# Designing a nanobody against a Chloroflexota monooxygenase

The target is a monooxygenase from Chloroflexota.

Target sequence: MSDMLLQLNFKYNVTSAEYEGAVSPLADQFAAVPGLRWKIWMINETESEAGGIYLFEDEASLKALLESELAAGVMAHPALSDFSVKTFAVMDALTVVTRGPVG

Starting nanobody, numbered sequentially: QVQLQESGGGLVQPGGSLRLSCAASGSITSRDTPGWYRQAPGKQREPVAISAAGGGTNYAEPVKGRFTISRDNAQNKVYLQMNSLKPEDTAVYYCWLLSIREISISWGQGTQVTVSS

The two are predicted to dock like this:
């Protein structure tokens, strides 16, 4: 019930290989984000779009990420643009039936 | 949803200055992240300046030392001071806001800046 999903996506203007190389060093930093249970890293090479689905313990942890220097660095990165933010509550009972990774 | 409206664009000679203003329909607090993007003809929209929560600022490399982002939270405004303008700075400039209260991103309509002799 308190868990919250963040969908944060953007366009990149470099090759997909360059994008992966640029973001790979950030994985440990994201793993250390307080209140982040997991992040699924997403890419659509055809559309040059990337981003992630994040599961947070609560809304406060989600907001703390968006306020952080880590997020500011991503949003200011010259290779990235057209940022999109959406948030969702987890529909727990349905998610459990389909074995969604919410636990 | 916060709505944003830019003003202050126009025609200016190389070496000149302009100050862009962005008025927000709702509160801008120190937790929010406002910024400016630009789009030159035939190019993708690119970030120009971001004012992070906590006070840090980030600038695109071509504008460092020439452009300054600032905000007046009491008046719900964001500014972009553009000095030493070059023809390469010609673009539509968009105000942008990540609102923490709403957890949402808003874009302005854009204001044209043209640097030409």
């Amino acid at each position: 019930m308190s868990d919250m999903l963040l969908q944060l996506n953007f366009k990149y203007n470099v090759t997909s290989a360059e994008y992966e190389g640029a973001v790979s060093p950030l994985a440990d930093q994201f793993a250390a984000v307080p209140g982040l249970r997991w992040k699924i890293w997403m890419i659509n090479e055809t559309e040059s779009e990337a981003g992630g689905i994040y599961l947070f313990e609560d809304e406060a942890s989600l907001k703390a990420l968006l306020e952080s220097e880590l997020a500011a660095g991503v949003m200011a990165h010259p290779a990235l643009s057209d940022f999109s933010v959406k948030t969702f509550a987890v529909m727990d009972a349905l998610t459990v039936v389909t074995r969604g990774p919410v636990g | 949803q916060v709505q944003l409206q830019e003003s202050g664009g126009g025609l200016v000679q190389p070496g000149g200055s302009l100050r862009l203003s962005c008025a927000a329909s709702g509160s801008i607090t120190s937790r929010d992240t406002p910024g400016w993007y630009r789009q030159a003809p035939g190019k993708q929209r690119e970030p120009v300046a971001i004012s992070a929560a906590g006070g840090g600022t980030n600038y695109a490399e071509p504008v460092k030392g020439r452009f300054t982002i600032s905000r007046d939270n009491a008046q719900n405004k964001v500014y972009l001071q553009m000095n030493s303008l070059k023809p390469e700075d010609t673009a539509v400039y968009y105000c942008w806001l990540l609102s923490i209260r709403e957890i949402s991103i808003s874009w302005g309509q854009g204001t044209q800046v043209t640097v030409s002799s």

All structures here were computed, and every statement about binding rests on a prediction, not a measurement.

## The CDR loops and the target's helices

The first mutant combined p.Thr33Ile, p.Ile100Leu and p.Ile103Leu, and was predicted to bind far worse than the starting design, the initial reference. The nanobody's Ile100 had rested against target Lys63, Leu66 and Glu67, and Ile103 against target Glu59, Leu62, Lys63 and Thr87. The mutant could not be placed reliably, so no new contacts explained the loss.

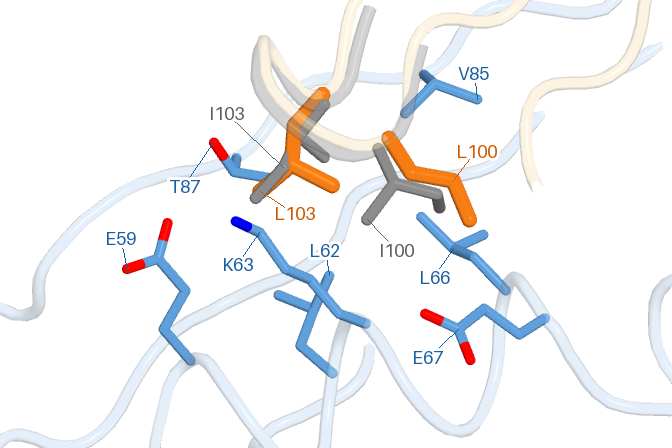
p.Ile103Leu and p.Ile100Leu near target Lys63, Leu66 and Thr87, with old side chains gray, new ones orange and target residues blue. Here and below, any dashes link polar atoms that lie close in one sampled model; the text follows the consensus of the predictions, so the two can differ.

Together, p.Ala53Leu, p.Trp96Phe and p.Ile105Pro were strongly disfavored by the calculation. Trp96 had covered target Met75, and Ile105 had lain along target Phe83 and Val85. Proline removes a backbone NH and restricts the loop, which may have mattered, but the binding geometry was too uncertain to tell.

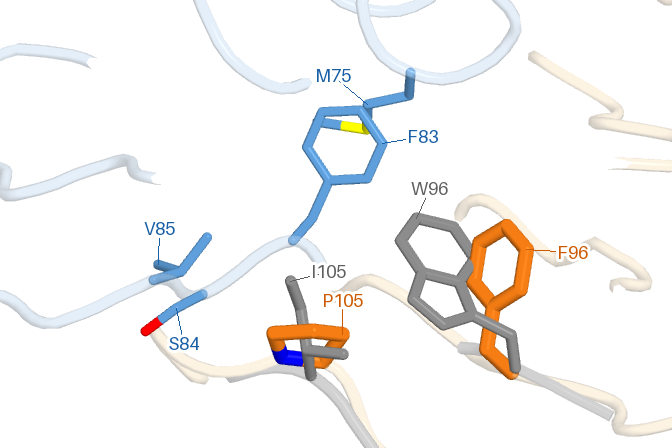
p.Ile105Pro and p.Trp96Phe, overlaid on the reference pose near target Met75, Phe83 and Val85.

With p.Arg31Tyr, p.Ala52Phe and p.Trp96Gly, predicted binding was far weaker. No dependable complex emerged. The mutant had given up both the charge that paired with target Glu67 and the ring that covered target Met75.

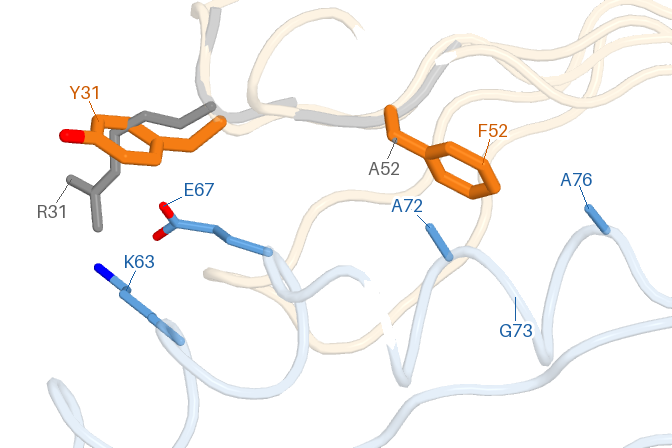
p.Arg31Tyr and p.Ala52Phe, overlaid on the reference pose near target Glu67 and Ala72.

The pair p.Ala52Asn and p.Asn58Thr was predicted to be neutral and was not kept. Asn52 reached target Ala72, which alanine had only grazed, while Thr58 preserved the contact with target Ala76. Modest polar side chains seemed to be tolerated here without adding much.

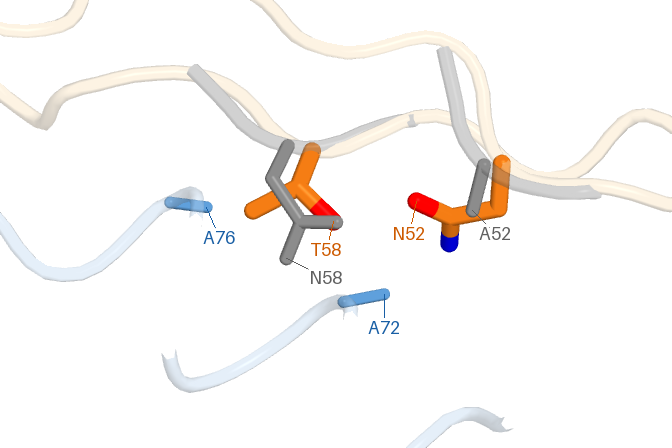
p.Asn58Thr and p.Ala52Asn beside target Ala72 and Ala76.

Combining p.Ile50Thr with p.Ile100Phe was predicted to be very harmful. Threonine offered less nonpolar surface for target Ala76, and phenylalanine may have been too bulky beside target Leu66. Without a trustworthy model, neither explanation could be confirmed.

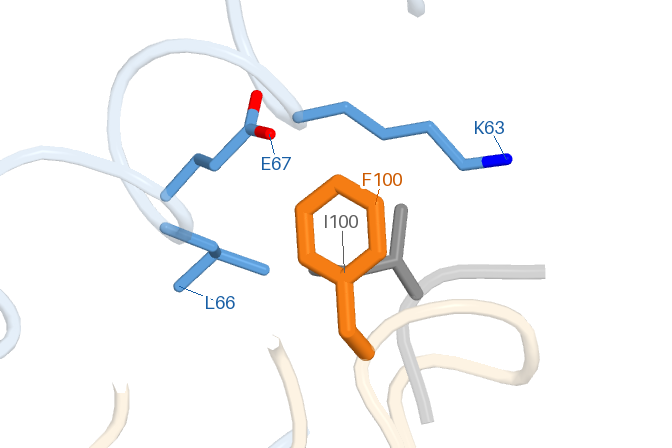
p.Ile100Phe beside target Lys63, Leu66 and Glu67.

A mutant carrying p.Arg31Tyr, p.Ala52Val and p.Ala53Lys was predicted to bind worse. Tyr31 still touched target Glu67 but could not form arginine's salt bridge, and Lys53 hardly reached that glutamate. Val52 met target Ala72, apparently too small a gain to compensate.

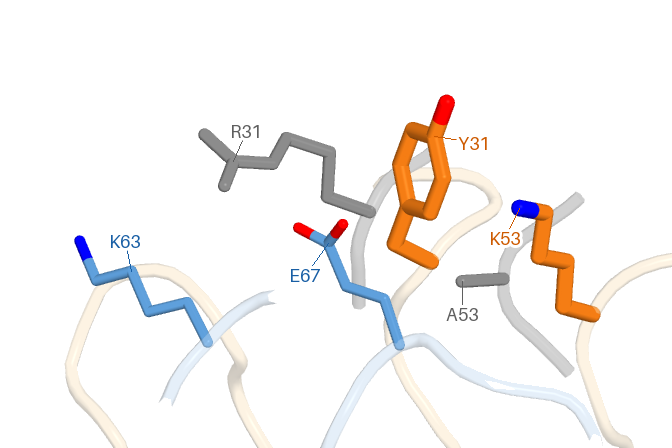
p.Arg31Tyr and p.Ala53Lys near target Lys63 and Glu67.

The calculation favored p.Ala52Phe with p.Ser104Glu, and this mutant became the reference. Phe52 spread across target Ala72, Met75 and Ala76, a nonpolar helical patch well suited to a flat ring. The nanobody's Tyr37 gained a hydrogen bond to the backbone of target Asp82, although Tyr37, Ile50 and Trp96 each lost some packing. Position 104 made no lasting contact before or after, so the ring was the likelier contributor, though it was not tested alone.

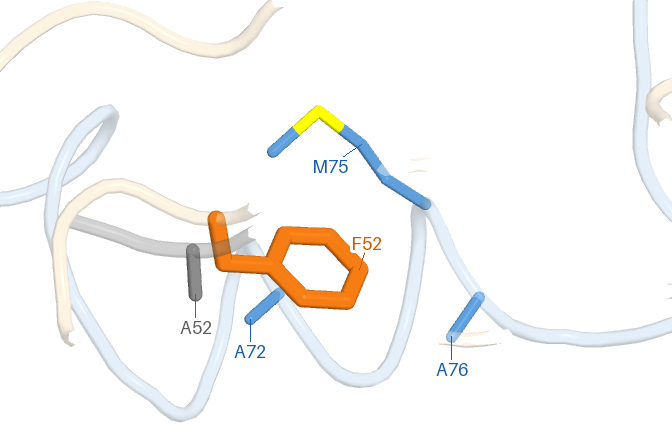
p.Ala52Phe against target Ala72, Met75 and Ala76.

Predicted binding fell steeply with p.Arg31Lys, p.Ala53Asn, p.Ile100Phe and p.Ile103Lys. All these positions had touched the target helix around Lys63 and Glu67, and the mutant found no reliable placement. Phenylalanine at 100 was again a suspect, as was a new positive charge near target Lys63.

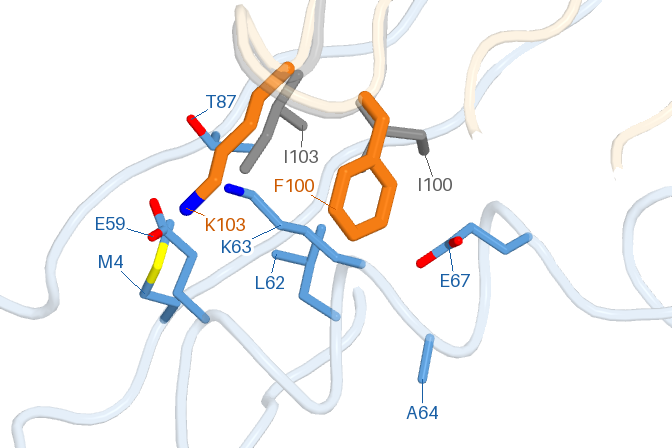
p.Ile103Lys and p.Ile100Phe, overlaid on the reference pose near target Glu59, Lys63 and Glu67.

The set p.Arg31Ser, p.Phe52Tyr and p.Asn58Asp was predicted to be highly deleterious. Ser31 replaced the salt bridge to target Glu67 with a hydrogen bond. Tyr52 kept target Ala72 but lost Met75 and Ala76, perhaps because its hydroxyl suited that greasy patch poorly. Asp58 let go of target Ala76, and the nanobody's Arg45 lost a salt bridge to target Asp82.

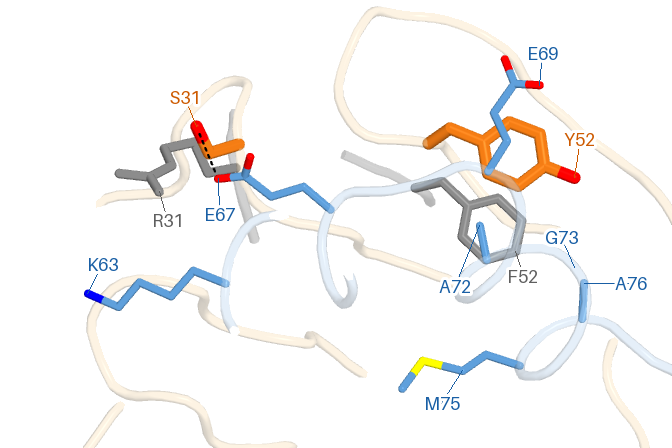
p.Phe52Tyr and p.Arg31Ser near target Glu67, Ala72, Met75 and Ala76.

Another mutant joined p.Arg31Asn, p.Asn58His, p.Ile100Phe and p.Arg101Phe, and was predicted to bind much worse. Its position on the target was unresolved. Like earlier mutants, it removed the charged partner of target Glu67 and put a ring at 100, but the mutations' effects could not be separated.

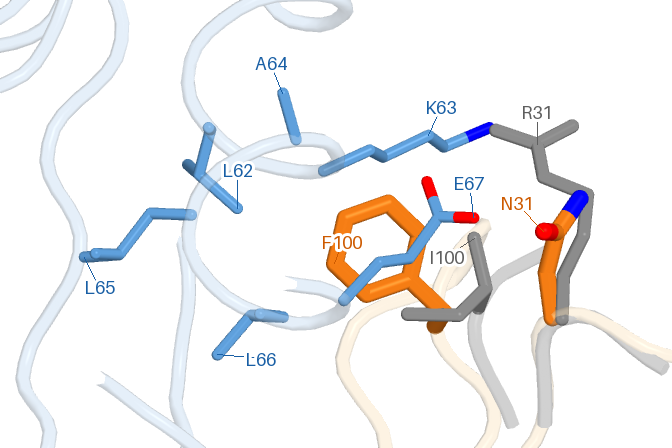
p.Ile100Phe and p.Arg31Asn, overlaid on the reference pose near target Lys63, Leu66 and Glu67.

## CDR3, the target's strand and nearby helices

Making p.Ile103Leu and p.Ile105Ser left predicted binding about unchanged, and the reference stayed. Leu103 lost target Leu62 but formed a hydrogen bond from its backbone to target Thr87. Ser105 traded some of isoleucine's packing for hydrogen bonds to the backbone of target Phe83 and Val85, including a backbone-to-backbone bond like those between paired strands. Losses elsewhere, including Tyr37's bond to target Asp82, may have offset these gains.

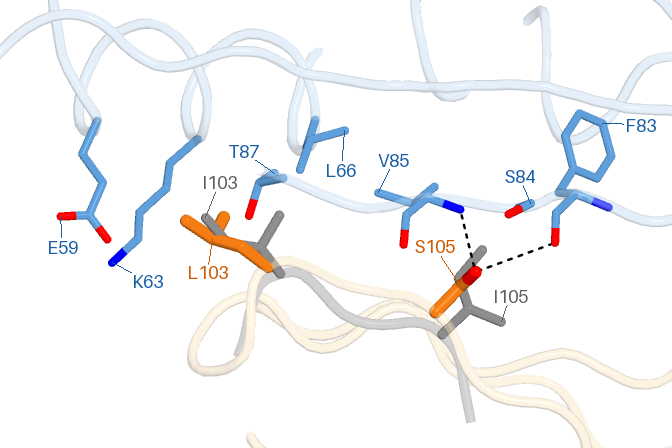
p.Ile103Leu and p.Ile105Ser along target Phe83, Val85 and Thr87.

The calculation disfavored p.Ile100Leu paired with p.Ile103Leu. Leu100 kept isoleucine's neighbors and added a backbone hydrogen bond to target Lys63. Leu103, however, lost target Leu62 without gaining the bond to Thr87, and Arg31 packed less against target Glu67. This pair still gave a usable model, which cast some suspicion on p.Thr33Ile in the first mutant, although the backgrounds differed.

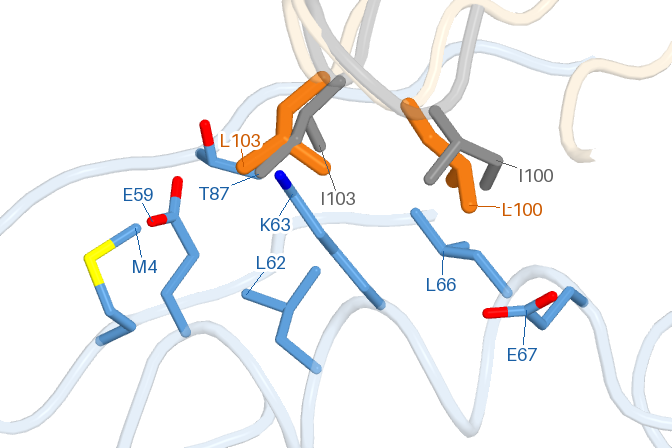
p.Ile103Leu and p.Ile100Leu near target Leu62, Lys63, Glu67 and Thr87.

With p.Gly56Arg, p.Ile103Leu and p.Ile105Ser, predicted binding was stronger, and this mutant became the reference. Leu103 and Ser105 again hydrogen-bonded to target Thr87 and Val85. Arg56 formed a salt bridge with target Glu69, where glycine had made no stable contact. Because the CDR3 pair alone had been neutral on the same reference, the gain could be traced to the arginine, probably through this charge pairing.

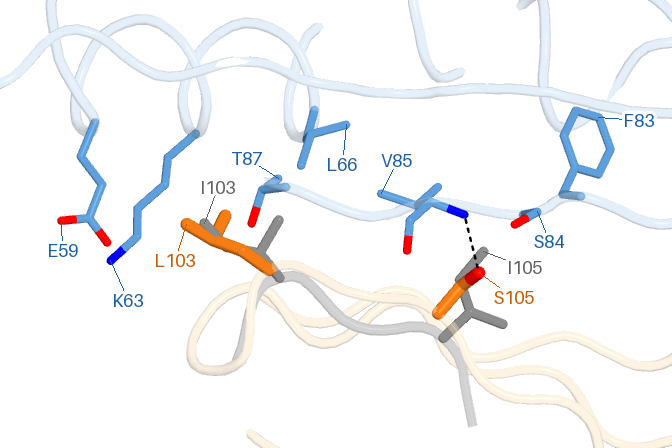
p.Ile103Leu and p.Ile105Ser beside target Lys63, Val85 and Thr87.

The combination of p.Ile50Tyr, p.Phe52Val, p.Trp96Phe and p.Ser105Tyr was heavily disfavored by the calculation. No convincing arrangement was found. Valine and phenylalanine shrank the side chains covering target Met75, and phenylalanine could not reproduce the hydrogen bond from Trp96 to the backbone of target Phe83. The tyrosines may also have crowded the interface.

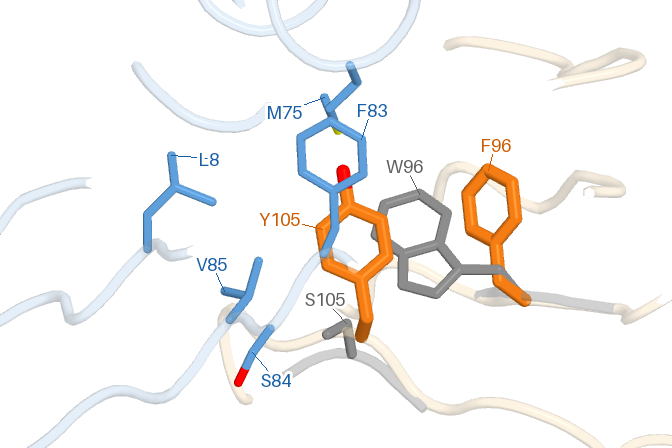
p.Ser105Tyr and p.Trp96Phe, overlaid on the reference pose near target Met75, Phe83 and Val85.

## Around target Glu67 and Ala76

Introducing p.Pro34Val, p.Ala53Ser, p.Ile100Leu and p.Arg101Glu was predicted to be beneficial, and the mutant took over as the reference. Ser53 hydrogen-bonded to target Glu67, which alanine no longer contacted in the previous reference. Leu100 kept target Leu66 and Glu67 but left Lys63, while positions 34 and 101 had no persistent contacts. The serine's bond was a plausible source of the gain, but no mutant isolated it.

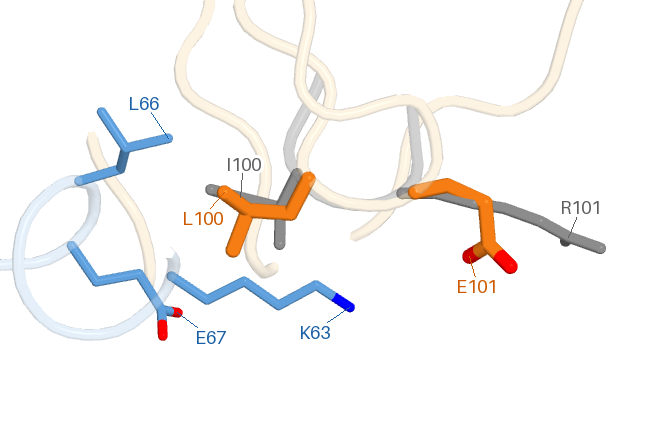
p.Ile100Leu and p.Arg101Glu near target Lys63, Leu66 and Glu67.

The mutant with p.Ile50Val, p.Ser53Arg and p.Leu103Glu was predicted to bind far worse. It did gain salt bridges, from Arg53 to target Glu67 and from Glu103 to target Lys63. But Glu103 also sat close to the like charge of target Glu59 and lost the contact with target Met4. Val50 only brushed target Ala76, and Phe52 slipped off target Met75. Repulsion and poorer packing probably outweighed the new ion pairs.

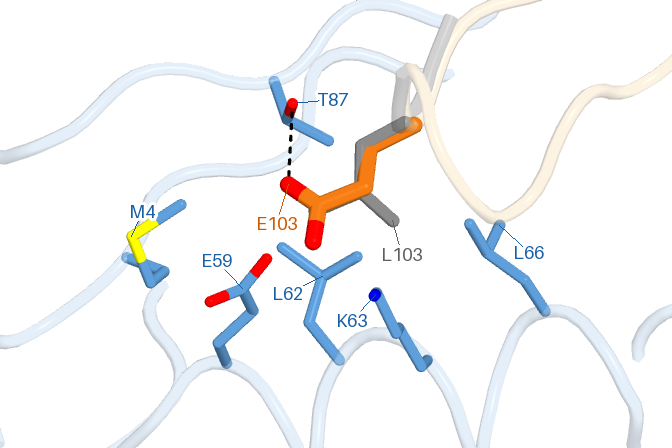
p.Leu103Glu among target Met4, Glu59, Lys63 and Thr87.

Together, p.Ile50Arg and p.Asn58Lys were predicted to be very harmful. Arg50 stayed against target Ala76 and hydrogen-bonded to the backbone of target Met75 and Ala76, but Lys58 scarcely touched the alanine. Neither found an acidic partner, so the cost of placing charges on a nonpolar patch may explain the result.

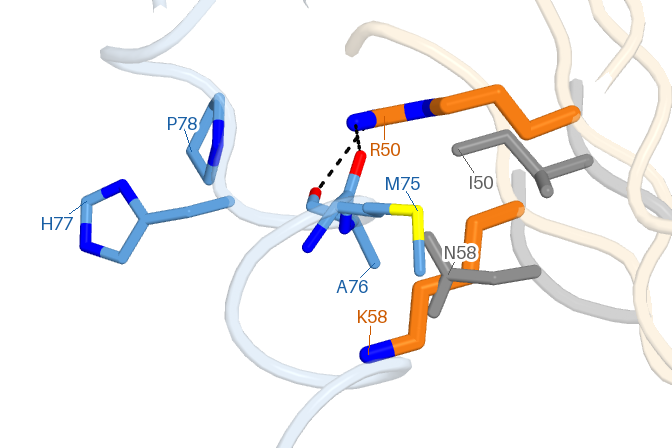
p.Ile50Arg and p.Asn58Lys near target Met75, Ala76 and Pro78.

## What the target wants from a binder

The best design carried p.Pro34Val, p.Ala52Phe, p.Ala53Ser, p.Gly56Arg, p.Ile100Leu, p.Arg101Glu, p.Ile103Leu, p.Ser104Glu and p.Ile105Ser. It was predicted to bind far better than the starting nanobody, with a confidently modelled interface.

Final sequence: QVQLQESGGGLVQPGGSLRLSCAASGSITSRDTVGWYRQAPGKQREPVAISFSGGRTNYAEPVKGRFTISRDNAQNKVYLQMNSLKPEDTAVYYCWLLSLEELESSWGQGTQVTVSS

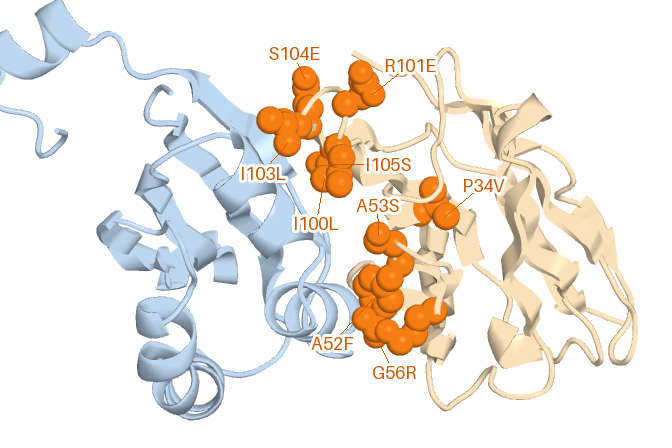
The final complex, with the target pale blue, the nanobody pale orange and side chains that differ from the start as orange spheres.

The predictions favored nonpolar cover for target Ala72, Met75 and Ala76, supplied by the nanobody's Ile50, Phe52, Trp96 and Leu98. They also favored partners for the target's acidic residues: Arg31 and Ser53 for Glu67, and Arg56 for Glu69, the best-isolated gain. Framework Arg45 paired with target Asp82, and Tyr37 lay against target Ser81 and Phe83.

In CDR3, the favored designs had leucine or isoleucine at 100 and 103. Serine at 105, together with Leu103, allowed backbone hydrogen bonds to the target strand at Val85 and Thr87, although that pair was neutral by itself.

The calculation disfavored every mutant that replaced Arg31, Ile50 or Trp96, put phenylalanine at 100, or placed a charge at 58 or 103. Those mutations always came with others, so they are best read as warnings against stripping nonpolar cover, crowding the helix or adding a charge without checking its neighbors.